Scientist: Which surface of the target, a ParB/Sulfiredoxin domain-containing protein from a Betaproteobacteria bacterium, does this nanobody cover? Both chains are numbered sequentially.

Target: MRLERIRCTDISPDPRGGRYQSQQSDALADSIRLHGVLRPVLLRASSDGYVIVHGERRWRAAQSLGLEAIPALIVQDFPRSA

Starting nanobody: QVQLVETGGGLVQAGGSLRLSCAASGNTSSIYEMGWFRQAPGKQRELVAAIFPNLPTAYADSVKGRFTISRDNTKGSVYLQMNSLKPEDTAVYYCAAAKDDPDSPDYDYWGRGTQVTVSS

Predicted structure:
């Protein structure tokens, strides 16, 4: 597993995903404006980029705030437990 | 609520070593992820290392191979062993913890920080 900054445009939602839409809070947006995304998202690599496993709220907030890239943990295997 | 206290900072010559400790107290059963961040003057706070219950540890590229994060499950303490220190490692180091929610938007708890100064 490696830590990298990944372009938001190279990240895709999980195609099997249920409800990944949560209300973004003003606190998350304020934190991202001040610090950027601090807690890395969890991604799995695919042939066309990266699929988000955890942190969809952070990723979507970053996109809507215009960040080019966010910190990410890239796994070769899917996480086995929460 | 959780309280985090960092210790182990100080002044060290380049090439030297330090070990930082993070003691957590309070409702620590809710903590899923812990990590070390650092912030140099005029720079943004950056993740140095993170530790998880069921995932491999993670490191920033700038510290990989020199720093090791570890956890004492008995005490609930988290450590950062820092070897081969460089002047670029000079910063305030912060311990941080996130609740047991992998989708939680940010770290919930932060320590006050400990200064690490690496002289050339």
């Amino acid at each position: 597993m490696r830590l990298e900054r990944i372009r938001c445009t190279d990240i895709s939602p999980d195609p099997r995903g249920g409800r990944y839409q949560s209300q973004q809070s003003d606190a998350l947006a304020d934190s991202i404006r001040l610090h950027g995304v601090l807690r890395p998202v969890l991604l799995r690599a695919s042939s066309d980029g990266y699929v988000i496993v955890h942190g969809e709220r952070r990723w979507r907030a970053a996109q809507s705030l215009g960040l080019e890239a966010i910190p990410a943990l890239i796994v070769q295997d899917f996480p086995r437990s929460a | 609520q959780v309280q985090l206290v960092e210790t182990g900072g100080g002044l060290v010559q380049a090439g030297g070593s330090l070990r930082l400790s993070c003691a957590a107290s309070g409702n620590t059963s809710s903590i899923y992820e812990m990590g070390w961040f650092r912030q140099a003057p005029g720079k943004q706070r950056e993740l140095v290392a993170a530790i998880f219950p069921n995932l491999p540890t993670a490191y920033a590229d700038s510290v990989k191979g020199r720093f090791t994060i570890s956890r004492d499950n008995t005490k609930g303490s988290v450590y950062l062993q820092m070897n081969s220190l460089k002047p670029e490692d000079t910063a305030v180091y912060y311990c941080a913890a996130a609740k047991d929610d992998p989708d939680s938007p940010d770290y919930d708890y932060w320590g006050r920080g400990t200064q690490v100064t690496v002289s050339s």

Colleague: It covers the target's loop around L38 and R39, helices carrying L28 and R58, and a patch including M1, H54 and L73. All structures here, and all verdicts on binding, are computed rather than measured.

Scientist: The first trial is D101G/P102L/D106E, in CDR3. D101's backbone bonds to target R39, P102 rests on target H54, and D106 hydrogen-bonds to target S31. Would binding suffer?

Colleague: No, it is predicted to improve, making this the reference, our running best. G101 and L102 keep the earlier contacts, while E106 only grazes the target. Binder T57 gains a backbone bond to target M1, and binder D61 a salt bridge to target R2. No single mutation can be credited.

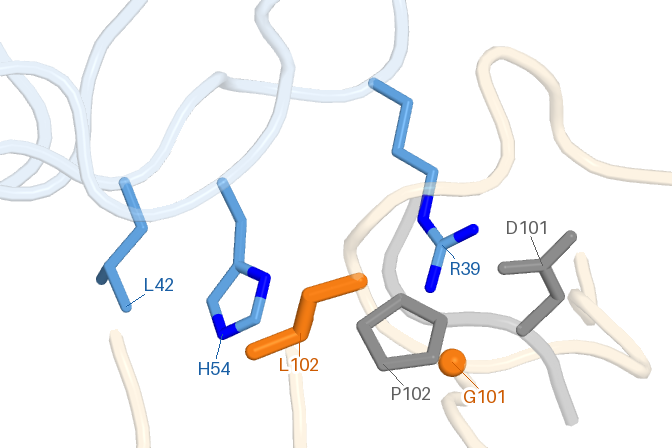
P102L and D101G near target R39, L42 and H54, with old side chains gray, new ones orange and target residues blue. Each close-up shows one of several predicted models, with close polar atoms joined by dashes; the text follows the consensus of the predictions, so the two can differ.

Scientist: Next is L55V/P105W/E106Q. L55 touches target M1 and P79, P105 lies against target L28, R57 and R58, and E106 makes little contact. Is this an improvement?

Colleague: No, a predicted regression. W105 reaches target A27 and L28, and Q106 bonds to target S31 and the R39 loop. But V55 moves to target F78, and binder F52 and T57 lose target M1, which may outweigh those gains.

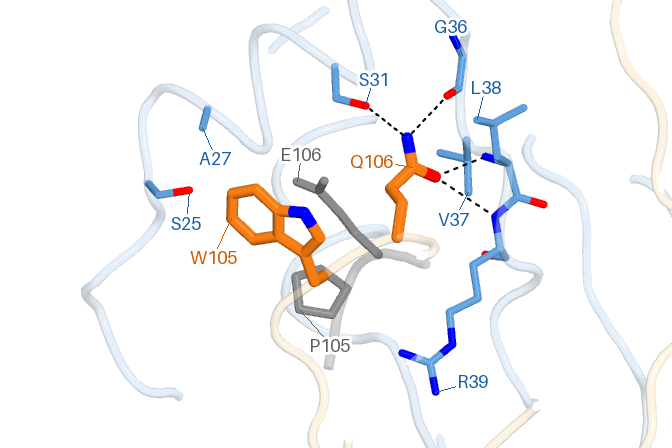
E106Q and P105W near target A27, S31, L38 and R39.

Scientist: Take D100R/P105W/E106D. D100's backbone bonds to target R39, with P105 and E106 as before. Is the effect on affinity positive, negative or null?

Colleague: Strongly positive in the prediction, so this becomes the reference. R100 keeps the backbone bond, D106 adds one to target R39, and W105 spreads across target A27, L28, S31 and R58. Its broad ring plausibly suits that helical surface, though tryptophan also featured in the preceding loss.

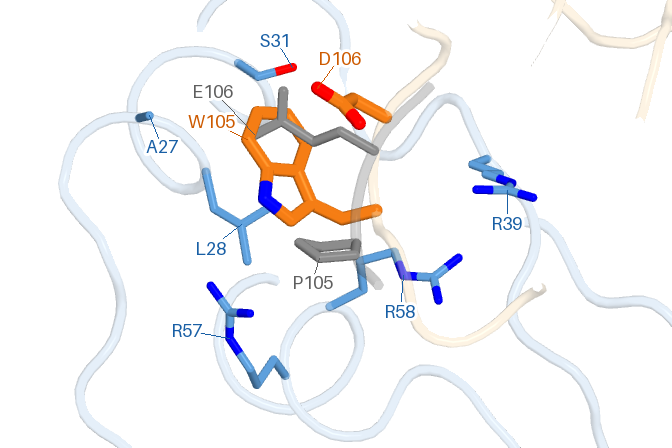
P105W and E106D near target A27, L28, S31, R39 and R58.

Scientist: G101's backbone holds target R39, L102 sits on target L42 and H54, and W105 covers the helices. Would G101D/L102K/W105P hurt?

Colleague: Yes, predicted binding suffers badly. D101 gains a salt bridge to target R58, but K102 leaves the L42 patch and P105 gives up target A27 and S31. The charge pair apparently cannot replace that packing.

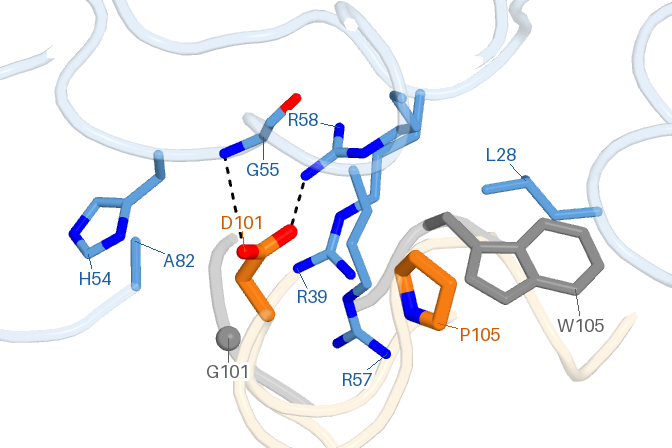
W105P and G101D near target L28, R39, H54, R57 and R58.

Scientist: R100K/L102F/W105F alters the same packing residues, plus R100, whose backbone bonds to target R39. Does it improve binding?

Colleague: No, the modelled regression is large. K100 has no lasting contact, F102 trades target L42 for F78, and F105 retains only target R58. Shape probably matters as well as hydrophobicity.

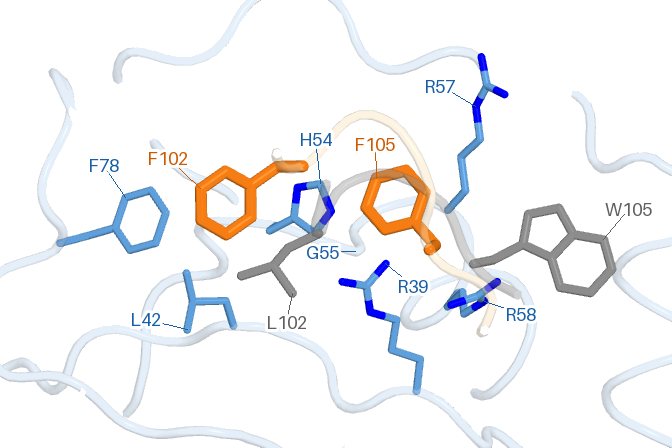
W105F and L102F near target L42, H54, R58 and F78.

Scientist: Y32 brushes target R39, E33 forms a salt bridge with it, and L102 lies on target L42 and H54. What is the effect of Y32W/E33P/L102F?

Colleague: Strongly negative, by prediction, with no reliable binding arrangement. Proline cannot form the salt bridge, which may contribute.

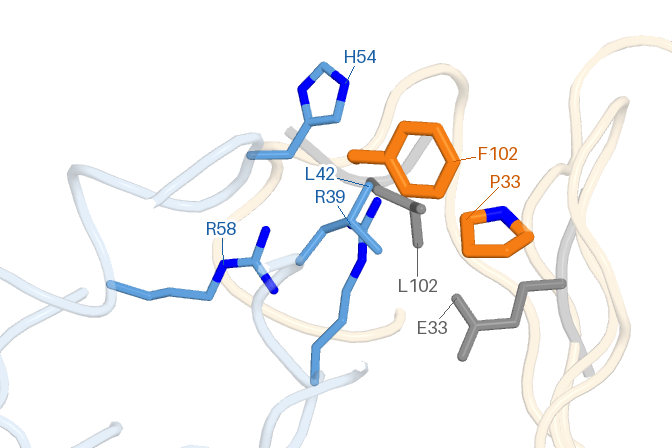
L102F and E33P with target R39, L42, H54 and R58.

Scientist: Y59 grazes target L3, D106's backbone bonds to target R39, and Y107 leans on that arginine. Would binding suffer with Y59E/D106E/Y107H?

Colleague: Yes, severely in the prediction. The placement is too uncertain to read contacts, though histidine offers R39 a smaller ring to lie against.

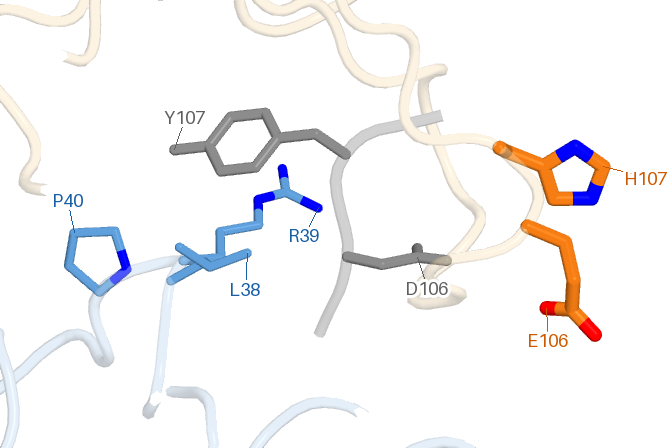
D106E and Y107H, laid onto the earlier design's pose, near target L38, R39 and P40.

Scientist: G101 and D106 both hold target R39 through their backbones. Is G101D/D106T an improvement?

Colleague: No, a computed regression. D101 keeps its bond, but T106 scarcely reaches the target, and binder K99 bonds to R39 in place of R100. These side chains may influence how CDR3 presents its backbone.

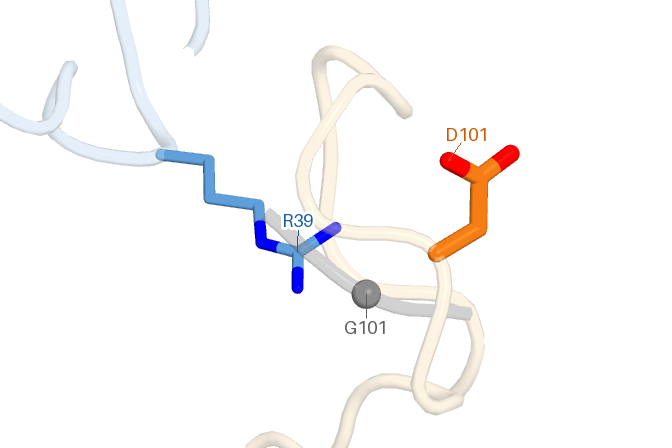
G101D beside target R39.

Scientist: Y32 just brushes target R39, and P53 has no lasting contact. Is Y32W/P53T positive, negative or null?

Colleague: Positive in the prediction, and it becomes the reference. W32 still only brushes R39 and T53 makes no steady contact, while binder L102 now also reaches target L73. The effect may be indirect; the contacts explain little.

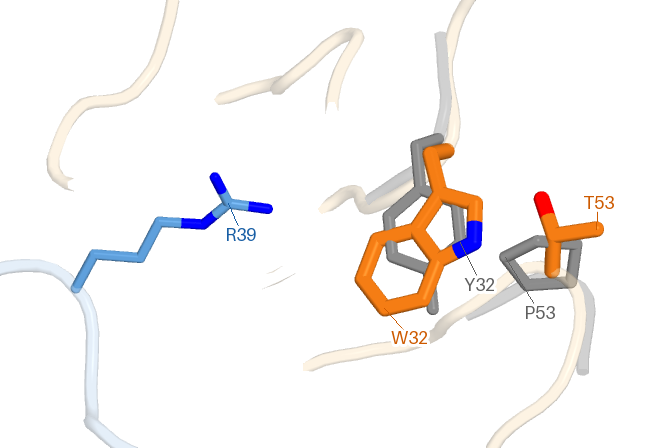
Y32W and P53T with target R39.

Scientist: E33 pairs with target R39's charge, and R100's backbone bonds to the same residue. Would E33D/R100N weaken binding?

Colleague: Yes, the predicted loss is large. D33 keeps the salt bridge, but the backbone bonds from binder positions 100 and 106 disappear. Charge pairing alone seems insufficient.

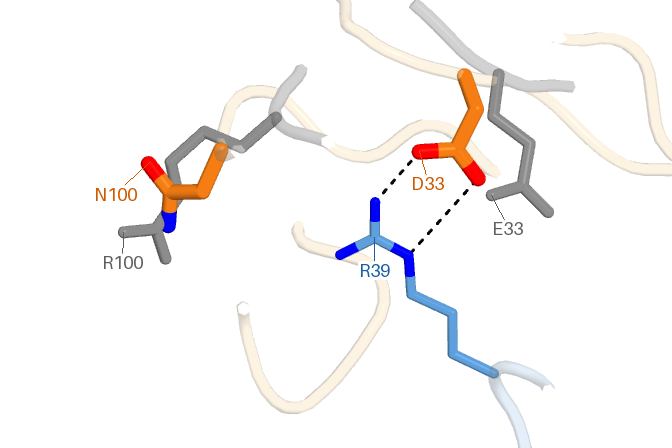
E33D and R100N beside target R39.

Scientist: L102 touches target L42, H54 and L73, while D106 and Y107 engage target R39. Does L102K/D106S/Y107F do better?

Colleague: No, it is predicted to bind far worse. F107 still lies on R39, but K102 keeps only H54, and binder positions 100, 101 and 106 lose their backbone bonds. Charged lysine probably suits the leucine patch poorly.

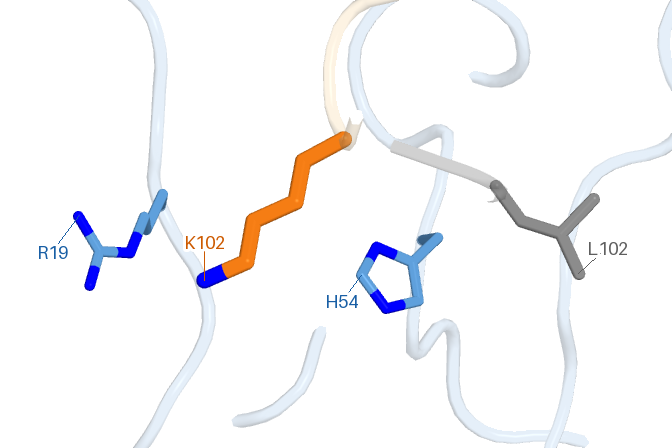
L102K near target R19 and H54, with the old binder laid onto the new pose.

Scientist: R100, D106 and Y107 all contact target R39. Which way does R100T/D106E/Y107R move affinity?

Colleague: Sharply down, as modelled. The binder shifts, and none of the new residues holds a contact. An arginine at binder position 107 might be repelled by R39.

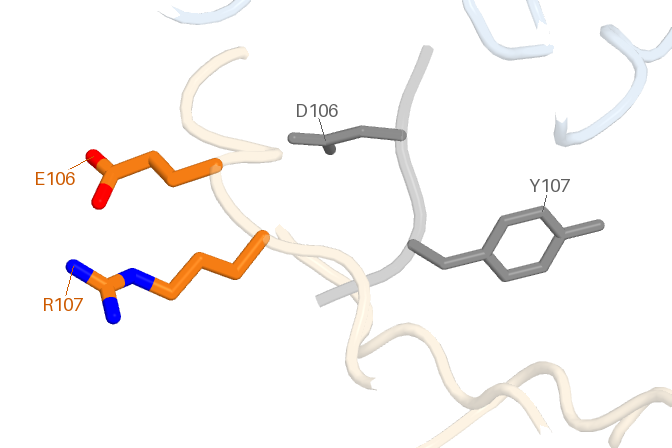
D106E and Y107R, with the old binder laid onto the new pose and no target residue close enough to draw.

Scientist: S104's backbone bonds to target R39 and R58, and Y107 rests on R39. Would binding suffer with S104T/Y107W?

Colleague: Yes, greatly in the prediction, and no dependable complex emerges. Both residues grow, so crowding is possible but unconfirmed.

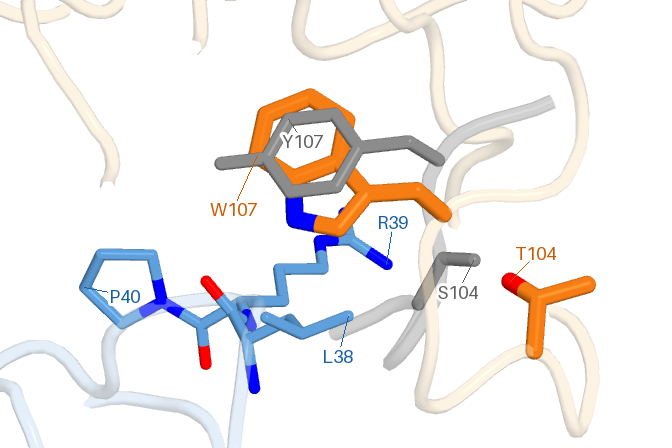
Y107W and S104T with target L38, R39 and P40.

Scientist: S104Y/D106T/Y107W changes that same pair, plus D106 with its backbone bond to target R39. Is it an improvement?

Colleague: No, a large predicted regression. T106 keeps the bond and W107 adds contact with target L38, but Y104 loses target R58. A small residue may fit best between the arginines.

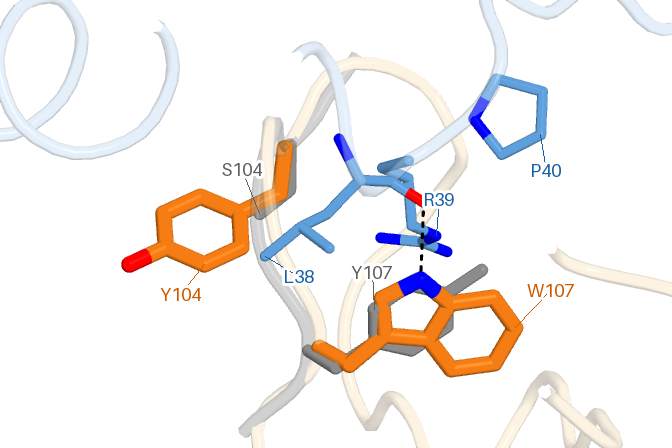
Y107W and S104Y near target L38, R39 and P40.

Scientist: D103 hydrogen-bonds to target H54, W105 covers the target's helices, and Y107 lies on target R39. What is the effect of D103Y/W105Y/Y107E?

Colleague: The computed effect is strongly negative. The binder repositions, Y103 loses H54, Y105 touches only target R57, and E107 has no steady partner. Losing several anchors together is the likely cause.

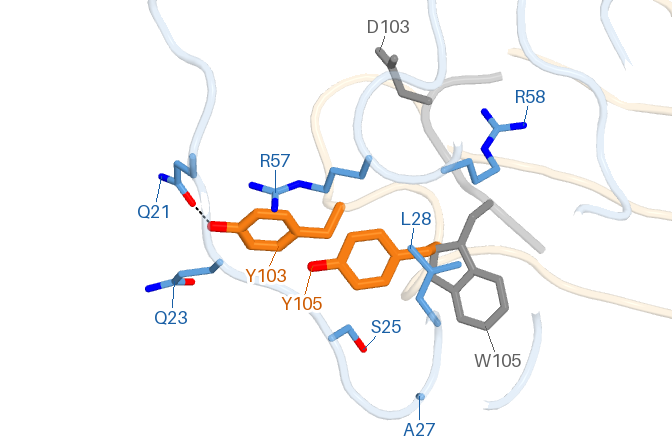
W105Y and D103Y near target Q21, A27, L28, R57 and R58.

Scientist: F52 sits against target M1 and L73, A98 grazes target R39, and Y107 rests on it. Would F52S/A98G/Y107W hurt?

Colleague: Yes, predicted binding is far worse, with no trustworthy placement. Serine probably cannot replace phenylalanine's nonpolar packing, though the other variants with W107 also lose.

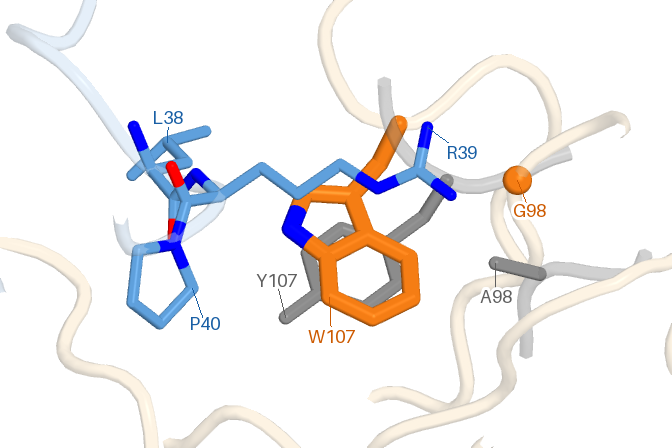
Y107W and A98G with target L38, R39 and P40.

Scientist: Which design is best overall?

Colleague: The reference from trial 9, predicted to bind far better than the start, with a confidently modelled interface. It carries Y32W/P53T/D100R/D101G/P102L/P105W, with position 106 back to aspartate.

Final nanobody: QVQLVETGGGLVQAGGSLRLSCAASGNTSSIWEMGWFRQAPGKQRELVAAIFTNLPTAYADSVKGRFTISRDNTKGSVYLQMNSLKPEDTAVYYCAAAKRGLDSWDYDYWGRGTQVTVSS

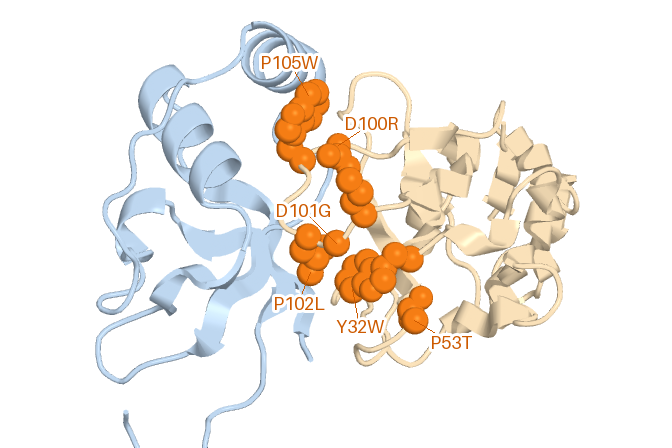
The final complex, with the target pale blue, the binder pale orange and side chains that differ from the start as orange spheres.

Scientist: What does this target want from a binder?

Colleague: The predictions favor surrounding target R39 with an acid at binder position 33, tyrosine at 107, and backbone bonds from binder R100, G101, S104 and D106. They favor leucine at 102 for target L42, H54 and L73, aspartate at 103 for H54, and tryptophan at 105 for the helices. Binder F52 covers target M1 and L73, while framework F37 and W110 cover target L38.

Mutations always come in groups here, so individual preferences are inferences. Still, the predictions argue against lysine or phenylalanine at 102, smaller rings at 105, more bulk at 104, replacing Y107, and adding contacts at the cost of CDR3's backbone hold on target R39.